A phenylalanine on one strand of the target, the CRISPR-associated protein Csx3 from Cyanophyceae, lay at the heart of the binding site, with several loop prolines extending the nonpolar surface around it. The binder was a 67-residue minibinder.

Target sequence: MTTYKIEMVDGVMQIGFGDPAQNNQIVTDASARLEEMSNTGELKGGELLRINGPCSMPVAFVIAHKVSHLFGAVGVFDPKMGKYVIAITHNPNYKLGDCVD

Starting binder: SNYPGKEPFILIDIDTGQLVDVNLAKSKKTLKQMKKQVEEFGYKAIPIKPEEYESVKEYYKELRKKQ

Structure prediction before any mutation:
């Protein structure tokens, strides 16, 4: 039983709610899942991470904390814009607020 | 049904109307809890018919490939 789902599908981190819980449990489970993914090599790092799916703000912070040092940039899908918005970057090829496919 | 007692549902982004998740609740009580939980974050949980679950799940899988 898990309160939050995270998986890599074709290079995109797909996220979403699992079983209902308060954010304190969800954050704990999301953190544990991300650590598991890192330990198994499912979450390796790279130039750009694309993240897609629903979350709460506490969960978004947990994910951002884990991935910010693994990837040169991180983009989060915005359904309204239909684009990934760069929210984290250490790479001069990407600027905060850039929209990518 | 392959999922007796469980309640399939979708999540819709309230602002765009887009499908953003397909999921299976353990019970009607769980679905009610999920509806309340996700509404605070801008999503609407909508139950779907059990016979539609696999086709909607496949549609969502294909949708994610394009995003």
């Amino acid at each position: 039983m898990t309160t939050y789902k995270i998986e890599m599908v074709d290079g995109v981190m797909q996220i979403g709610f699992g079983d209902p819980a308060q954010n304190n449990q969800i954050v704990t489970d999301a953190s544990a899942r991300l650590e598991e993914m890192s330990n198994t090599g499912e979450l390796k790092g790279g130039e750009l991470l694309r993240i897609n799916g629903p979350c709460s703000m506490p969960v978004a912070f947990v994910i951002a904390h884990k991935v910010s040092h693994l990837f040169g940039a991180v983009g989060v899908f915005d359904p309204k814009m239909g684009k990934y918005v760069i929210a984290i970057t250490h790479n001069p090829n990407y600027k905060l607020g850039d929209c990518v496919d | 049904s392959n999922y007796p007692g469980k309640e399939p549902f979708i999540l819709i982004d309230i602002d765009t109307g887009q499908l953003v998740d397909v999921n299976l609740a353990k019970s009607k009580k769980t679905l009610k809890q999920m509806k309340k939980q996700v509404e605070e974050f801008g999503y609407k949980a909508i139950p779907i018919k059990p016979e539609e679950y696999e086709s909607v799940k496949e549609y969502y899988k294909e949708l994610r490939k394009k995003q």

All structures and binding changes were computed by a prediction model, and none was measured. Each trial made one swap in the binder, working from the best design so far, called the template.

## Trial 1: position 21

The swap was D to Y at position 21, where the strand aspartate had only grazed target K5, G16, F17 and P54. The predicted effect was unfavorable for binding. The tyrosine could not be placed reliably, so no contacts explained the loss.

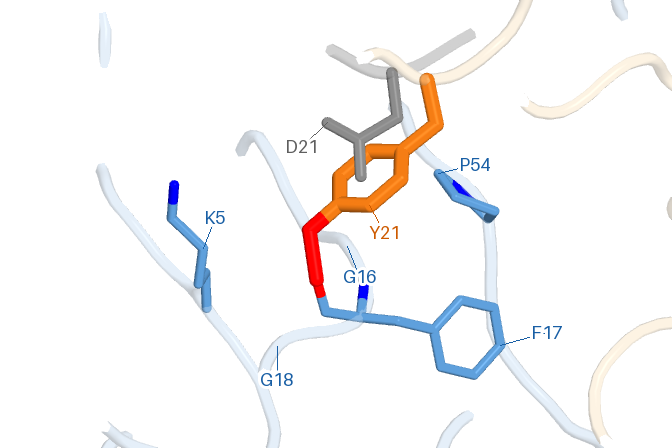
D to Y at position 21, with the old side chain in gray, the new one in orange and target K5, G16, F17, G18 and P54 in blue. The close-ups each come from a single predicted structure, whose polar contacts are dashed; the discussion ignores those that don't recur across predictions.

## Trial 2: position 15

D to R at position 15 reversed the charge of a loop residue with no lasting hold on the target. By prediction, the binder bound about as tightly as before. The arginine found no regular partner either, and although binder L11 gained contact with target F17, the swap was not kept.

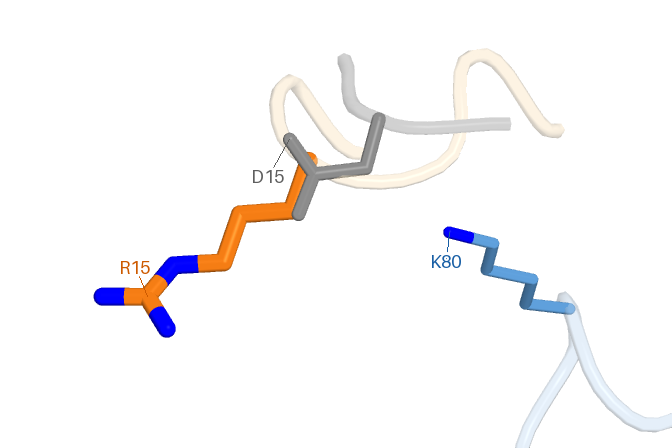
D to R at position 15, shown with target K80.

## Trial 3: position 16

T to S at position 16 trimmed a loop residue resting against target P79 and K80. Predicted affinity stood far above the template's, and this design became the template. Serine kept both contacts, while binder V20 reached target P79 and binder Y43 hydrogen-bonded to the backbone of target C55. Losing the methyl group may have let the binder settle closer.

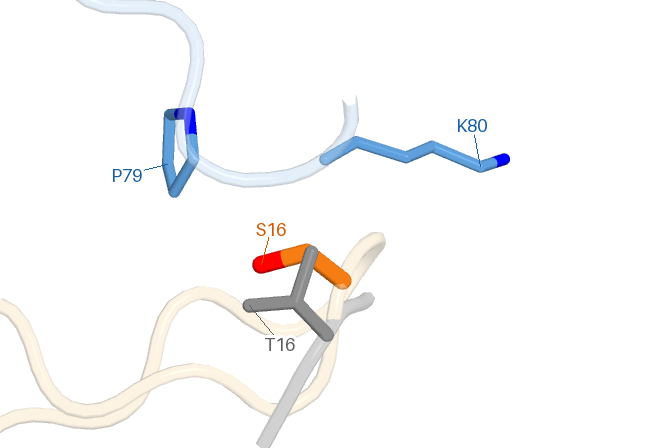
T to S at position 16, shown with target P79 and K80.

## Trial 4: position 11

L to Y at position 11 replaced a strand leucine that lay against target P54. The computed effect on binding was strongly unfavorable. Tyrosine touched target F17 instead, and binder M34 lost its own contact with that ring. The larger side chain probably disturbed the nonpolar cluster, outweighing a new salt bridge between binder D21 and target K5.

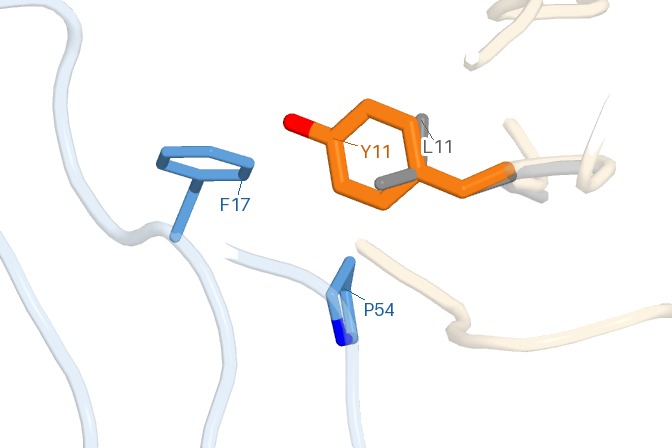
L to Y at position 11, shown with target F17 and P54.

## Trial 5: position 18

Q to M at position 18 altered a loop residue that leaned on target P79. The modelled binder held the target about as tightly, and the template kept glutamine. Methionine met the same proline, suggesting that a flexible chain of this size served with or without an amide.

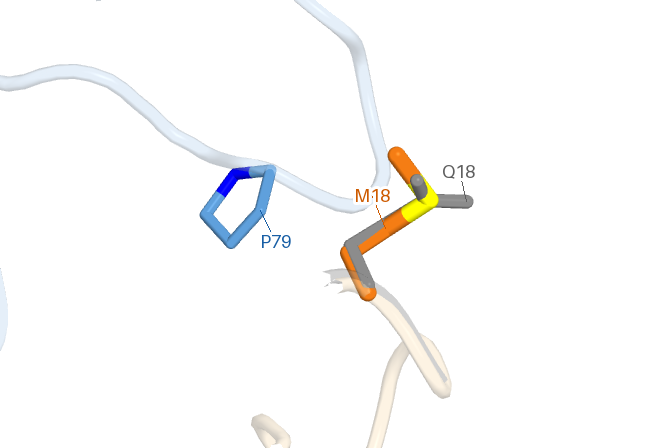
Q to M at position 18, shown with target P79.

## Trial 6: position 16

S to Q at position 16 lengthened the loop side chain touching target P79 and K80. Predicted affinity fell below the template's. Glutamine touched target K80 and hydrogen-bonded to its backbone, but left P79. Binder L11 and Q18 also gained contacts, with target F17 and K80 respectively. Alongside the threonine result, this suggested that small size mattered more here than an extra hydrogen bond.

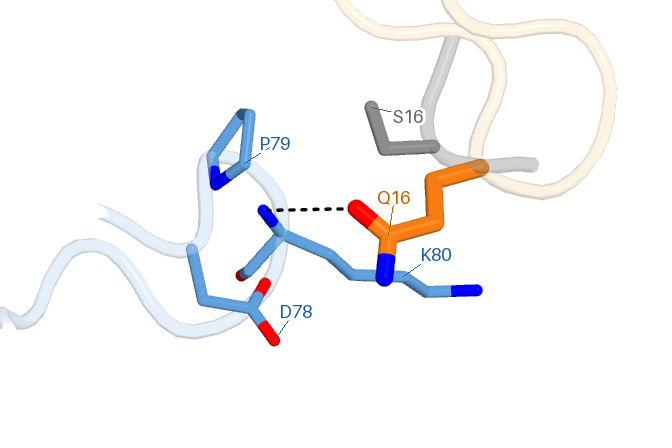
S to Q at position 16, shown with target D78, P79 and K80.

## Trial 7: position 33

Q to E at position 33 put a charge on a first-helix residue that sat against target P20. The predicted effect was neutral for binding, and the swap was set aside. Glutamate, nearly identical in shape, kept the contact, which probably depended on the carbons of the side chain.

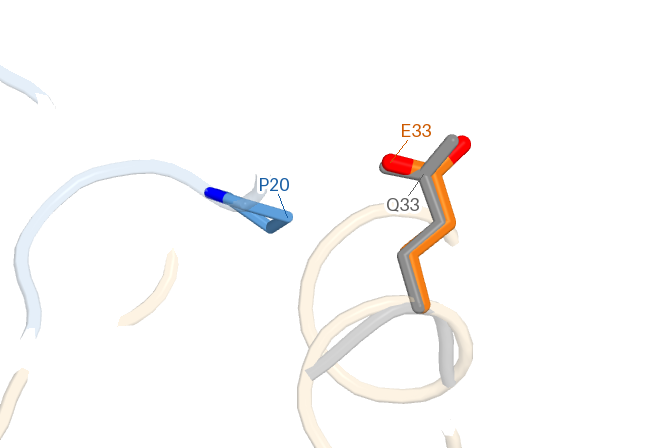
Q to E at position 33, shown with target P20.

## Trial 8: position 26

K to I at position 26 replaced a loop lysine that formed a salt bridge with target D19. The binder was expected to bind less tightly. Isoleucine made no consistent contact, and the missing polar pairing likely explained the drop, despite binder L11 reaching target F17.

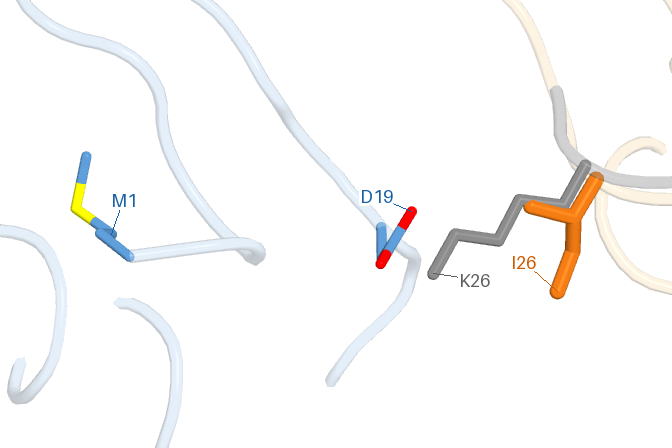
K to I at position 26, shown with target M1 and D19.

## Trial 9: position 21

D to Y at position 21 came up again, now on the template carrying S16, where the aspartate touched target P54. Computed affinity stood far below the template's. Tyrosine lay across target G16, F17 and P54 and hydrogen-bonded to the F17 backbone, while binder L11 also reached that phenylalanine. These added contacts did not explain the loss, though crowding was a possibility.

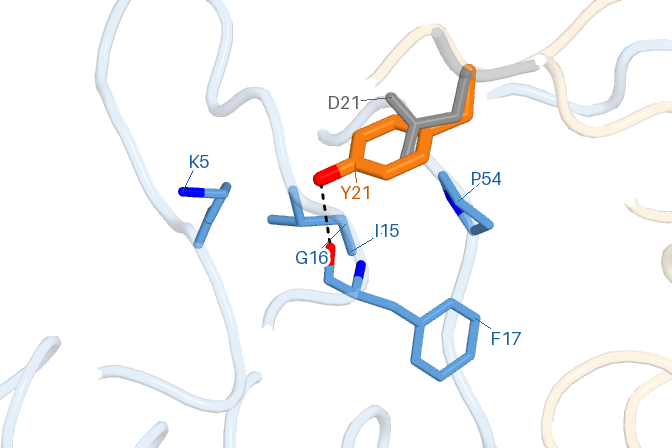
D to Y at position 21, shown with target K5, I15, G16, F17 and P54.

## Trial 10: position 41

F to D at position 41 exchanged a first-helix ring, which touched target S56 in the template, for a short acid. The predicted effect was favorable for binding, and the swap joined S16 in the template. Aspartate still touched target S56 and may have suited that polar neighbor better. Binder L11 gained target F17, but that contact had also appeared in neutral and losing trials.

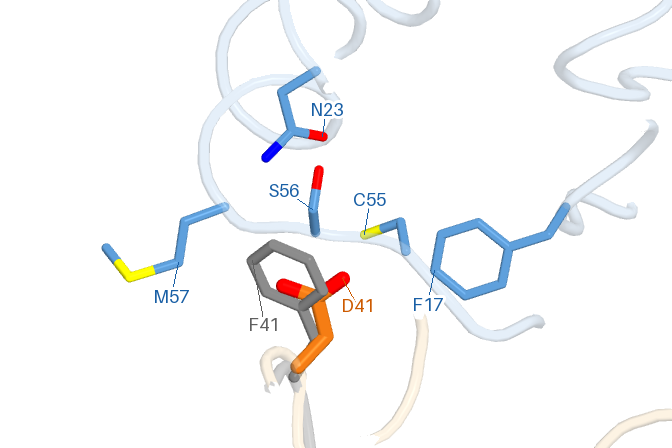
F to D at position 41, shown with target F17, N23, C55, S56 and M57.

## Trial 11: position 37

Q to M at position 37 removed a first-helix amide that hydrogen-bonded to the backbone of target A21. Modelled binding stayed about as tight, so glutamine remained. Methionine nestled against target F17, P20 and A21, apparently trading the hydrogen bond for nonpolar contact of similar worth.

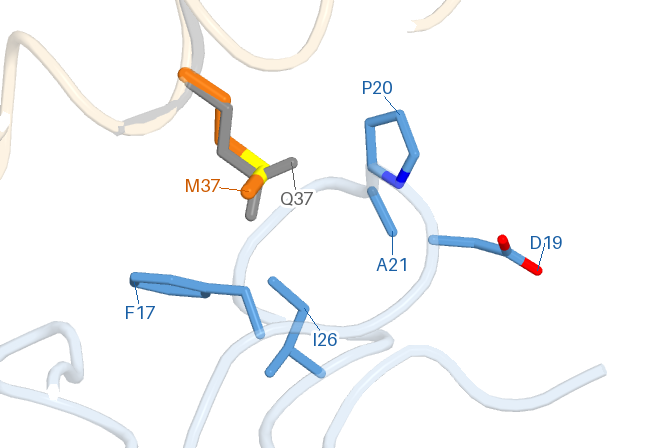
Q to M at position 37, shown with target F17, D19, P20, A21 and I26.

## Trial 12: position 18

Q to M at position 18 was repeated with D41 in the template, where glutamine still rested on target P79. Predicted affinity stood level with the template's. Methionine again simply preserved the proline contact and was not carried forward.

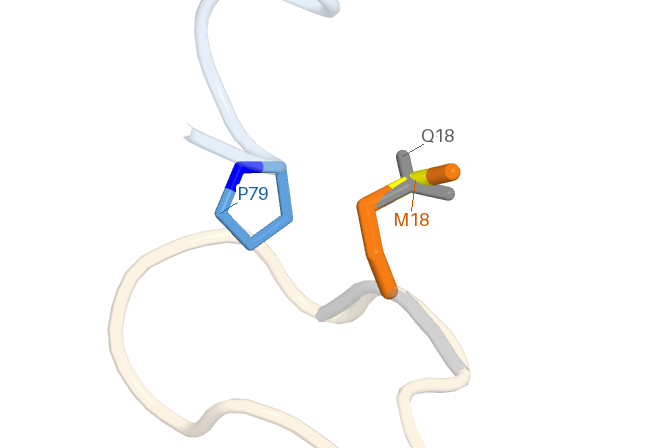
Q to M at position 18, shown with target P79.

## Trial 13: position 18

Q to W at position 18 put a double ring in place of the same glutamine beside target P79. The computed effect was strongly unfavorable for binding. Tryptophan touched the proline, but binder V20 no longer did. Since methionine had been tolerated, rigid bulk seemed a likelier cause than lost polarity.

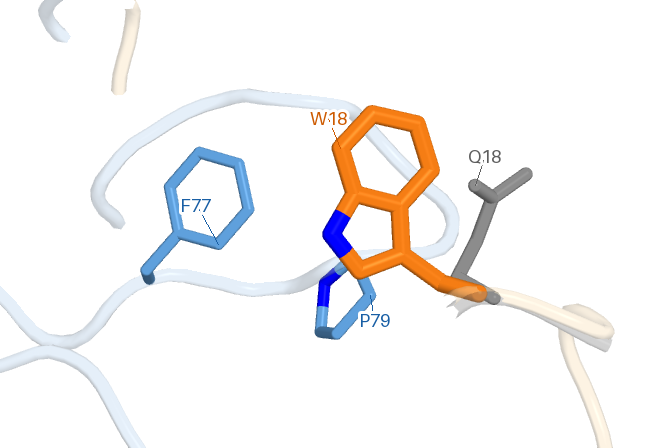
Q to W at position 18, shown with target F77 and P79.

## Trial 14: position 20

V to F at position 20 enlarged a strand residue that contacted both target P54 and P79. The binder was predicted to bind far less tightly. Phenylalanine kept both prolines and added target G53, so no lost contact accounted for the result. The ring may have overfilled a space that valine fitted.

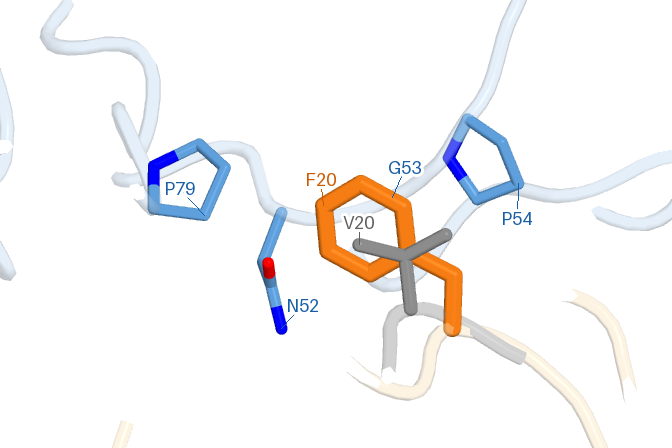
V to F at position 20, shown with target N52, G53, P54 and P79.

## Trial 15: position 26

K to H at position 26 changed the loop lysine paired with target D19. Expected affinity was about level with the template's, and lysine stayed. Histidine hydrogen-bonded to the same aspartate. Set beside isoleucine, this suggested that a polar partner sufficed, even without a salt bridge.

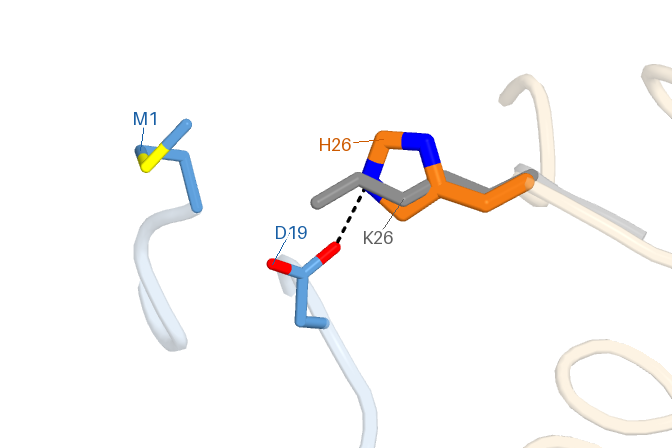
K to H at position 26, shown with target M1 and D19.

## Trial 16: position 21

D to F at position 21 replaced the strand aspartate lying against target P54. The modelled effect on binding was unfavorable. Phenylalanine covered target G16, F17 and P54, and binder D13 reached target P79. As with tyrosine, the ring may have been too large, or the acid may have been useful in itself.

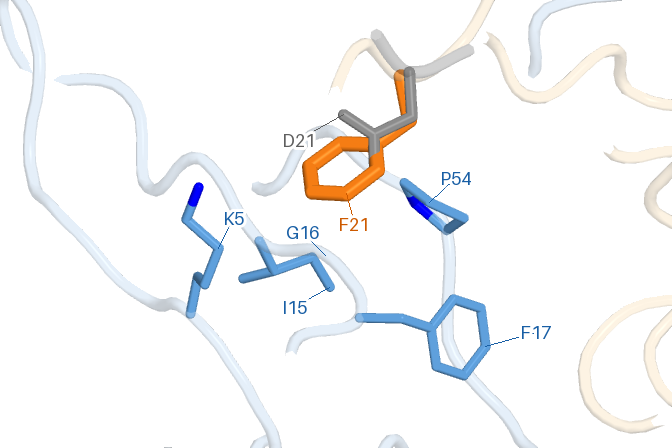
D to F at position 21, shown with target K5, I15, G16, F17 and P54.

## Trial 17: position 34

M to A at position 34 shortened a first-helix residue that spanned target F17 and P20. By prediction, this left the binder holding the target less tightly. Alanine only brushed the proline and fell short of the phenylalanine, probably leaving a gap in the nonpolar cluster.

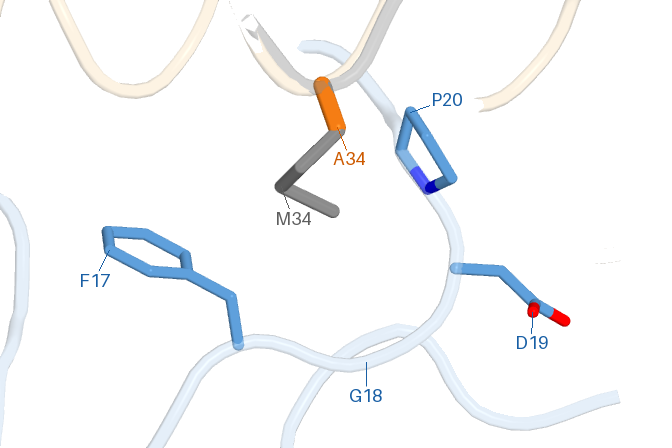
M to A at position 34, shown with target F17, G18, D19 and P20.

## Trial 18: position 67

Q to R at position 67 changed the binder's C-terminal residue, which hydrogen-bonded to target N52, touched F77 and made a backbone hydrogen bond to Y84. Predicted affinity rose above the template's, and the swap was kept. Arginine retained the target F77 and Y84 contacts and lay against N52 without the hydrogen bond. Its longer chain may have covered this patch better, though the contacts gave no clear reason.

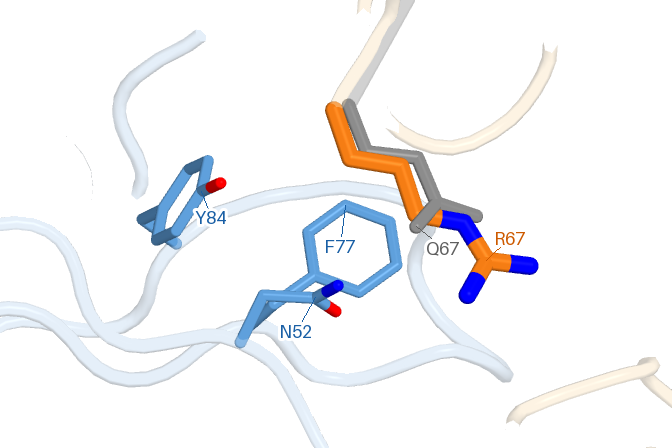
Q to R at position 67, shown with target N52, F77 and Y84.

## The resulting design

The best design carried T to S at position 16, F to D at position 41 and Q to R at position 67. Its predicted binding was far better than that of the start, and its interface was modelled with confidence.

Final binder: SNYPGKEPFILIDIDSGQLVDVNLAKSKKTLKQMKKQVEEDGYKAIPIKPEEYESVKEYYKELRKKR

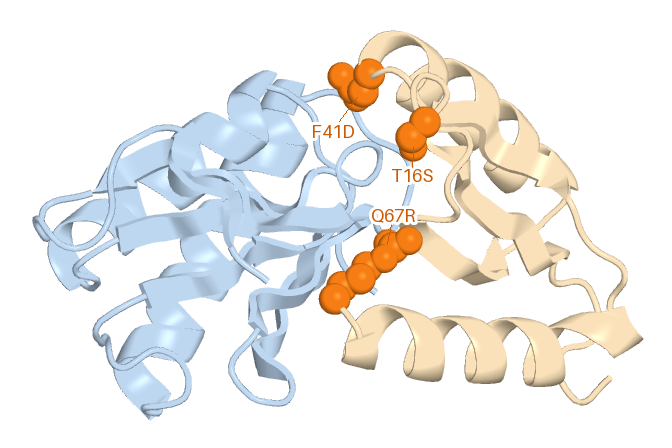
The whole final complex, with the target in pale blue, the binder in pale orange and the side chains that differ from the start as orange spheres.

## What the predictions favored

The predictions favored a closely fitted nonpolar center, with binder L11, M34, V38 and Y43 around target F17, and binder V20 between target P54 and P79. Medium aliphatic side chains suited positions 11 and 20, while position 34 appeared to need methionine's reach. Near target P79, serine did best at position 16, and either glutamine or methionine served at 18.

Around that center, the predictions favored polar side chains: lysine or histidine at 26 facing target D19, aspartate over phenylalanine at 41 beside target S56, and arginine at 67 against target N52 and F77. Binder positions 15, 33 and 37 each tolerated the one alternative tried. The changes to avoid were aromatic rings at 11, 18, 20 and 21, anything larger than serine at 16, truncation at 34, and loss of the polar partner for target D19.